User: My target is a DUF4286 domain-containing protein from Bacteroidota: MVVYNVTISLDVSVAEDWLTWMRETHIPDVMATGHFRDSKICRVHGEEEGGVTYAIMYTAISQEDLDTYQEKHSPRLQQEHTEKFQGKFASFRTLLSVLQEFK

The starting design is a 90-residue minibinder: SNKLELDLVLKVKDPELREEIRNIIDEIVEDADNPKAAIRAIKHEIRQALTANGYDVKNAIKIGFPSEEEAELVVSVDGEVEIEVRLRLQ

Here is the predicted structure of the unmutated complex.
Amino acid sequence: MVVYNVTISLDVSVAEDWLTWMRETHIPDVMATGHFRDSKICRVHGEEEGGVTYAIMYTAISQEDLDTYQEKHSPRLQQEHTEKFQGKFASFRTLLSVLQEFK
Amino acid sequence: SNKLELDLVLKVKDPELREEIRNIIDEIVEDADNPKAAIRAIKHEIRQALTANGYDVKNAIKIGFPSEEEAELVVSVDGEVEIEVRLRLQ
């Protein structure tokens, strides 16, 4: 399994609207592609003057699923985010291989 | 295309860490069009990278917002890490 992590830094002024849209529309649309088993959105702790940071972790079923998502779906879904929040965010993306899960 | 002008001083003794930090900054700046948001993202990622490499990051990173179109970051860990990032909306 591969975790597709997206870290988003925002002005605090847009955070409520962004989180509402993420919870109600964008994350559900990503999940509806069928390439991810689960997802989690977290607020990153810390002091960021006038800003807030979130991490969204999508667990891809396989590397092949992630490659398909990136080819077939990601361009449109990223463009939809940019169209709504251009000028209000910065992002960083990390791919993580799951070595072991502990319960 | 880049919307932000980047002025970077990157003095990091550990070459693998230096490359990691350079890649972080370049990736964030390439797609950003808000200097404040970009500086906050850079601060977050640099703090993570320094912590993972065993540095004490308490009070190591300072950011500033001279205007709505400009942002800056300074990192200082004695003798090991000196970073200056200045971003300006073009």

How does it sit?

Expert: Binder helix 1 gathers I24, E27 and I28 around target F92, and loop residues D33 and N34 hydrogen-bond to target G87's backbone. Helix 2 lies against the target's strands and reaches its acidic E47–E49 loop. All structures and binding effects here are computed, with no experimental measurement behind them. This design is our first reference.

User: What does N34->Y/A38->S do?

Expert: N34 bonds to target G87, and A38 on helix 2 grazes target A90. Predicted binding is sharply reduced. The model finds no reliable placement, so blaming the loss of asparagine's bond is only a guess.

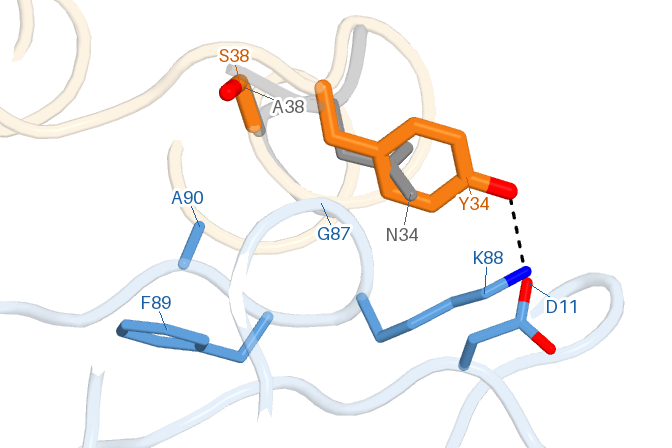
N34->Y/A38->S near target G87 and A90, with old side chains gray, new ones orange and target residues blue. In every panel, a dashed line is a polar contact in that particular model; the description keeps to bonds found in a majority of the models.

User: And R40->Q/H44->M?

Expert: On helix 2, R40 forms a salt bridge with target D11 and bonds to the acidic loop, while H44 meets target V44. Predicted binding is essentially unchanged. Q40 bonds to the backbone of target E47 and G50, M44 meets target T53, and binder E45 gains a bond to target T7, perhaps offsetting the lost bridge.

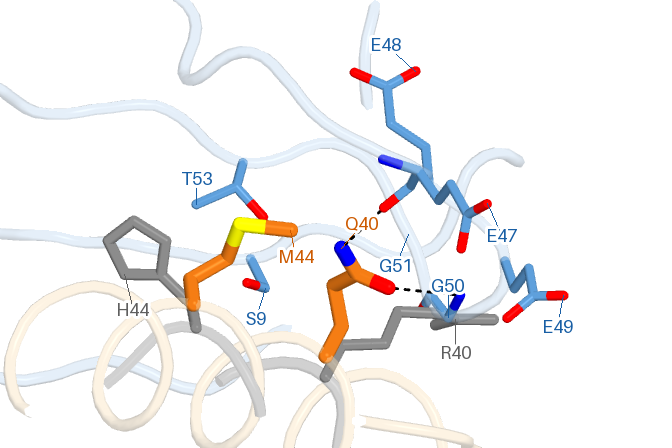
R40->Q/H44->M beside target E47, G50 and T53.

User: What about E45->D/L73->M?

Expert: E45 on helix 2 rests against target F92; L73 on strand 3 has no lasting target contact. This variant is far less likely to bind, by the model, and has no dependable pose. Aspartate may be too short, though neither change is tested alone.

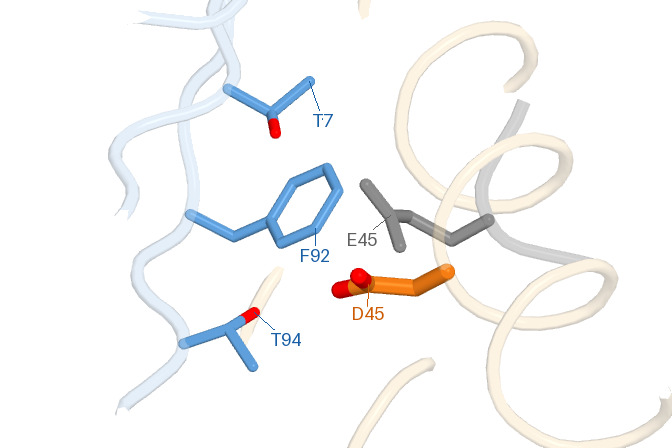
E45->D near target T7, F92 and T94.

User: How does E20->R/A41->V/E45->H fare?

Expert: E20 on helix 1 makes no stable contact, A41 on helix 2 skims target S9 and A90, and E45 meets target F92. Predicted binding is greatly improved, making this the reference. V41 settles against target S9 and A90, while H45 keeps target F92 and hydrogen-bonds to target T7. R20 stays unengaged, so a closer fit against the strands probably explains the shared gain.

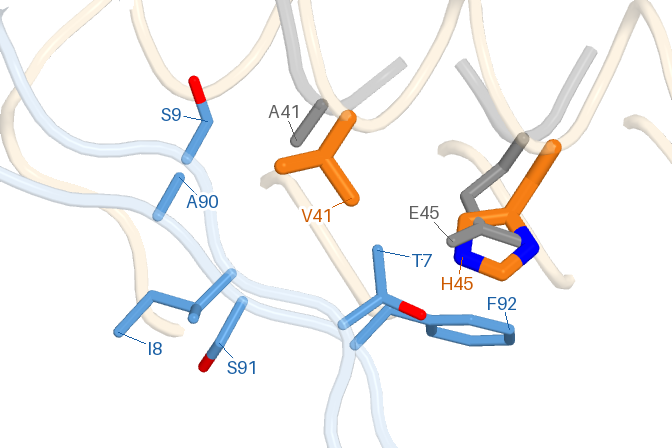
A41->V/E45->H facing target T7, S9, A90 and F92.

User: What happens with R40->H/H44->N/F65->Y?

Expert: R40 bridges to target D11, H44 touches target V44, and loop residue F65 leans on target E49. Predicted binding is heavily reduced. H40 and Y65 bond to target E49's backbone, but the bridge goes and N44 hardly reaches the target. Helix 2 may be seated more loosely.

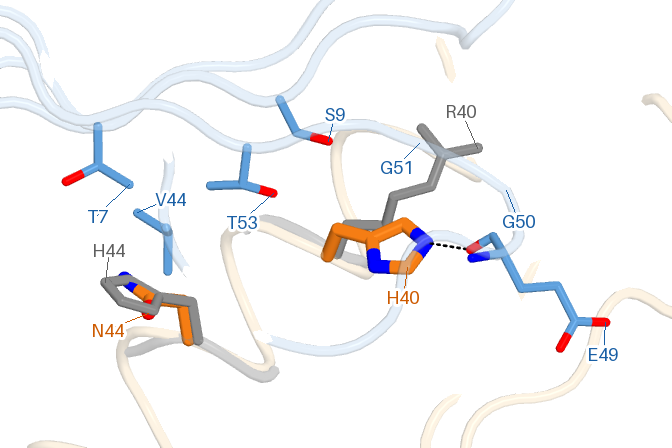
R40->H/H44->N near target T7, V44 and E49.

User: And A38->L/V41->W/F65->K?

Expert: A38 grazes target A90, V41 covers target S9 and A90, and F65 meets target E49. The model rates binding far less likely and cannot settle on a complex. Leucine and tryptophan plausibly overcrowd the face against the strands.

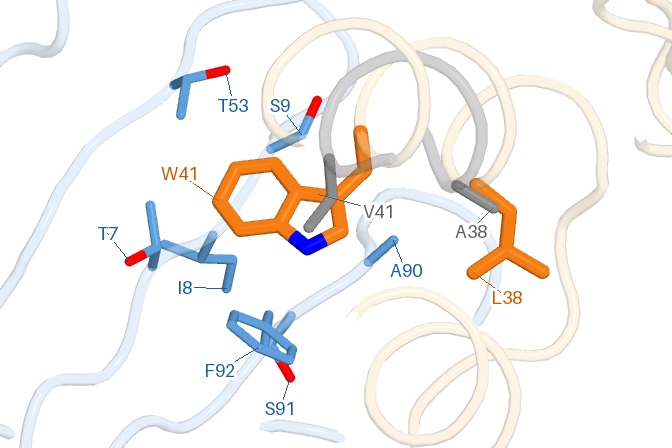
A38->L/V41->W beside target S9, A90 and F92.

User: What about E27->K/I63->Q/F65->L?

Expert: E27 touches target F92, while F65 and I63, on strand 2, touch target E49. Predicted binding stays about level, and the reference stands. K27 and L65 keep those contacts, Q63 lets go, and binder K43 gains a bond to target E47's backbone. The tolerated charge reversal suggests that position 27 contributes through its carbon chain.

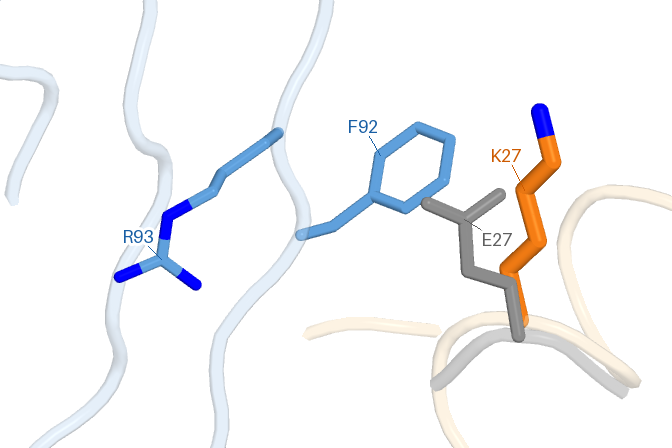
E27->K beside target F92 and R93.

User: How about E27->V/R40->L/H45->M?

Expert: E27 and H45 touch target F92, H45 bonds to target T7, and R40 pairs with target D11. Predicted binding is roughly unchanged, so nothing is kept. V27 and M45 still meet target F92, and L40 lies against target S9, E48 and G51. Nonpolar contact may make up for the lost polar bonds.

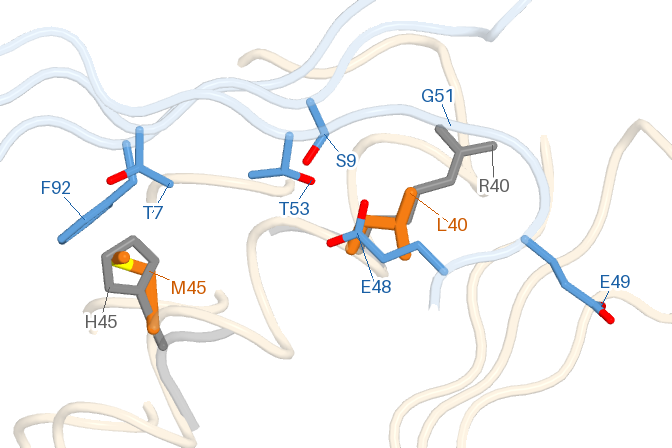
R40->L/H45->M among target T7, S9, E48 and F92.

User: What does D33->E/V41->A do?

Expert: D33 bonds to target G87, and V41 sits against target S9 and A90. Predicted binding is greatly reduced, with no trustworthy pose. Alanine probably leaves space unfilled, but the starting design docks with it, so the longer E33 may also matter.

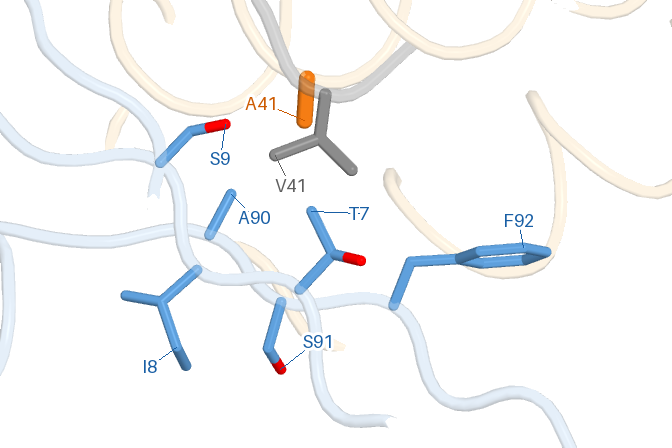
V41->A facing target S9 and A90.

User: And E27->N/R40->K/H45->Y?

Expert: E27 meets target F92, R40 bridges to target D11, and H45 contacts target T7 and F92. By the model, this variant is less likely to bind. N27 keeps its contact and Y45 adds target N5 and T94, but K40 lacks the bridge and binder I24 leaves target F92. The larger ring might shift the helices.

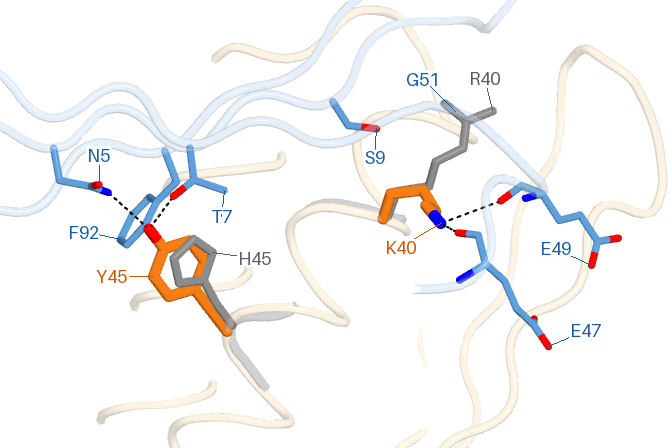
R40->K/H45->Y near target N5, T7, E49 and F92.

User: What about I24->V/A38->Y?

Expert: I24 lies against target F92, and A38 just reaches target A90. Predicted binding is strongly reduced. V24 and Y38 touch those same partners, so the contacts do not explain the drop.

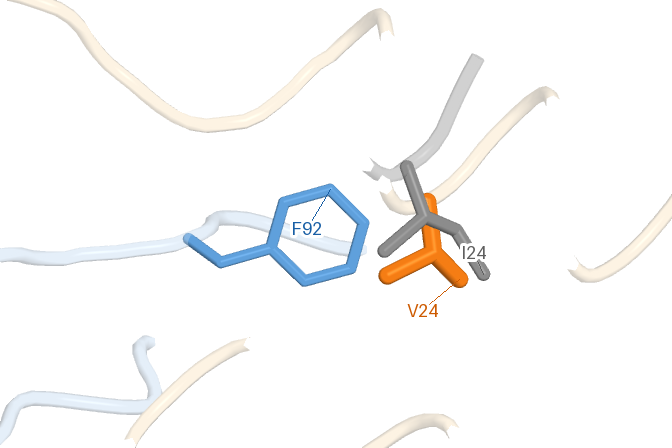
I24->V beside target F92.

User: How does R40->H/H45->W fare?

Expert: R40 holds target D11 and the acidic loop; H45 engages target T7 and F92. Predicted binding is reduced. W45 keeps both partners and adds target T94, while H40 retains only a bond to target E49's backbone. Histidine may cover the loop poorly, or tryptophan may be too bulky.

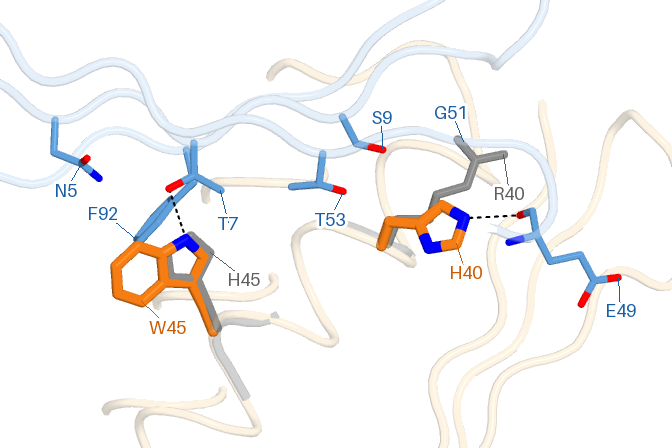
R40->H/H45->W near target T7, E49 and F92.

User: And I24->Q/A38->L/F65->M?

Expert: I24 contacts target F92, A38 brushes target A90, and F65 meets target E49. Binding is much less likely, by the model. L38 and M65 contact the same partners, but Q24 nearly leaves target F92, and binder A37 and V41 lose target S9. Bulk at 38 may prop helix 2 away, and polar glutamine may suit the aromatic ring poorly.

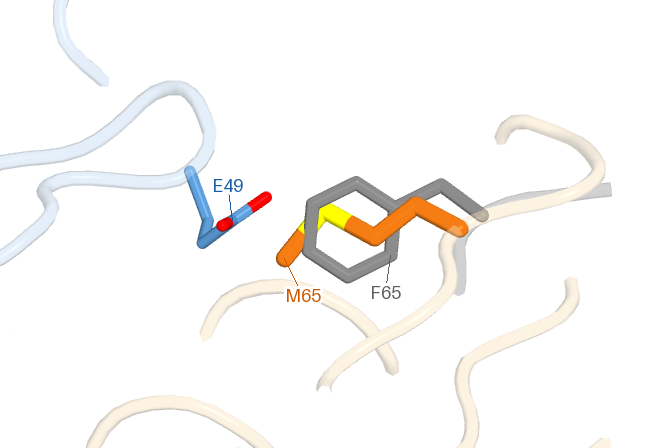
F65->M beside target E49.

User: What happens with I28->T/K43->R?

Expert: I28 rests on target F92, and K43 on helix 2 only brushes target E47. Predicted binding is improved, and this becomes the reference. R43 bonds to target E47's backbone and forms a salt bridge with target E49. T28 eases off target F92 as binder V41 gains contact with it. Arginine's broad, charged tip plausibly suits the acidic loop, though either change could contribute.

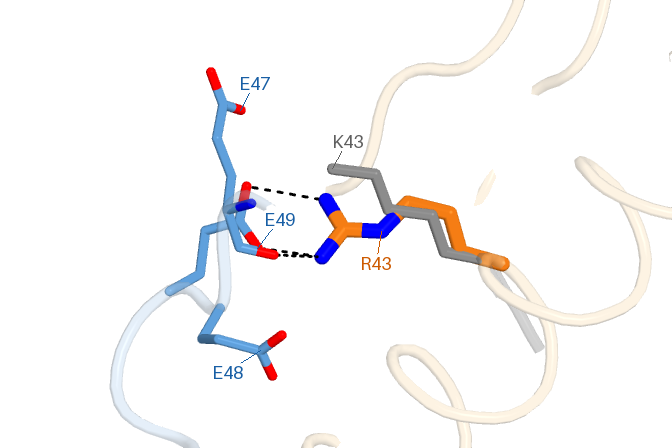
K43->R beside target E47, E48 and E49.

User: What about R18->E/A32->S/D33->Q?

Expert: R18 on helix 1 has no regular target partner, loop residue A32 skims target A90, and D33 bonds to target G87. Predicted binding is about the same, so the reference holds. E18 remains uninvolved, S32 bonds to target F89's backbone, and Q33 switches to target Q86, apparently an even trade.

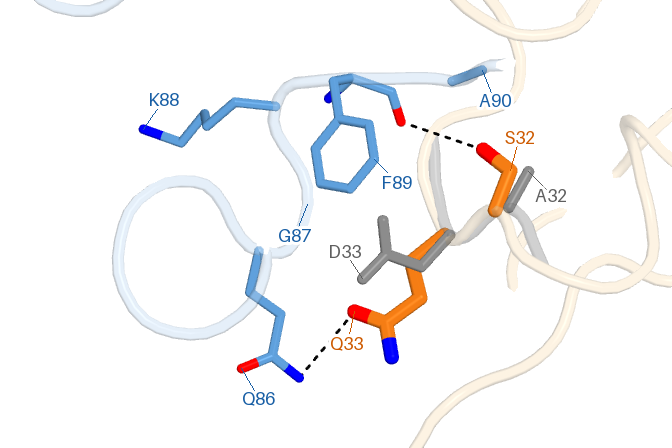
A32->S/D33->Q near target Q86, G87 and F89.

User: And T28->Y/R40->Q/V41->Y?

Expert: T28 lightly touches target S91 and F92, R40 bonds to target S9, D11 and E49, and V41 nestles among target S9, A90, S91 and F92. Predicted binding is severely reduced, and no credible complex emerges. Since an earlier variant tolerates Q40, crowding by the tyrosines is the likelier cause.

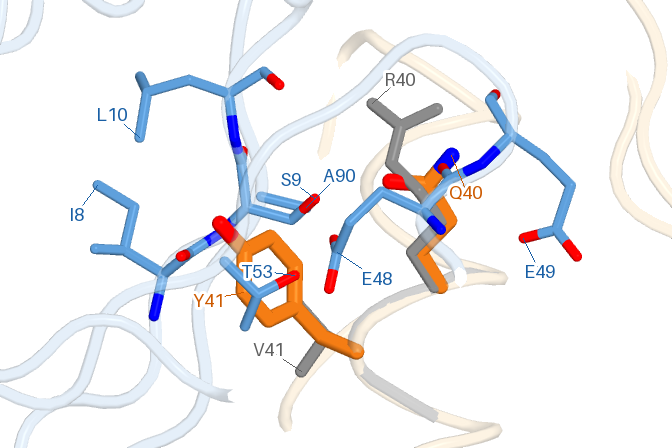
R40->Q/V41->Y laid onto the reference's pose, near target S9, E49 and A90.

User: Which design is best overall?

Expert: The one carrying E20->R/I28->T/A41->V/K43->R/E45->H has a confidently modelled interface and greatly improved predicted binding over the start: SNKLELDLVLKVKDPELRERIRNIIDETVEDADNPKAAIRVIRHHIRQALTANGYDVKNAIKIGFPSEEEAELVVSVDGEVEIEVRLRLQ

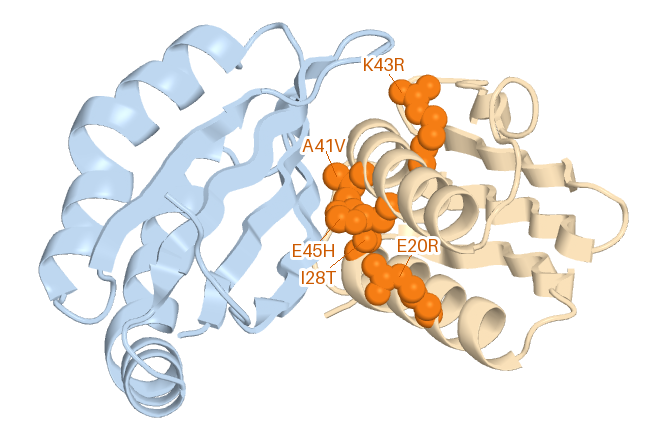
The whole final complex, with the target pale blue, the binder pale orange and side chains that differ from the start as orange spheres.

User: What does this target want from a binder?

Expert: The predictions favor a helix fitted closely against the target's strands. That means small binder residues at 37 and 38, valine at 41 against target S9, A90 and F92, and histidine at 45 reaching target T7 and F92, with methionine also tolerated.

Around that core, they favor binder I24 on target F92, D33 and N34 bonding to target G87, H44 on target V44, and R43 at the acidic loop. Binder R40 pairs with target D11, yet glutamine or leucine can serve in some combinations, and positions 27, 63 and 65 allow some variation.

They disfavor large aromatics at binder 41. Every variant that replaces I24 or A38, puts histidine or lysine at 40, or puts aspartate, tyrosine or tryptophan at 45 also has reduced predicted binding. Because changes always come in groups, each of these preferences remains an inference.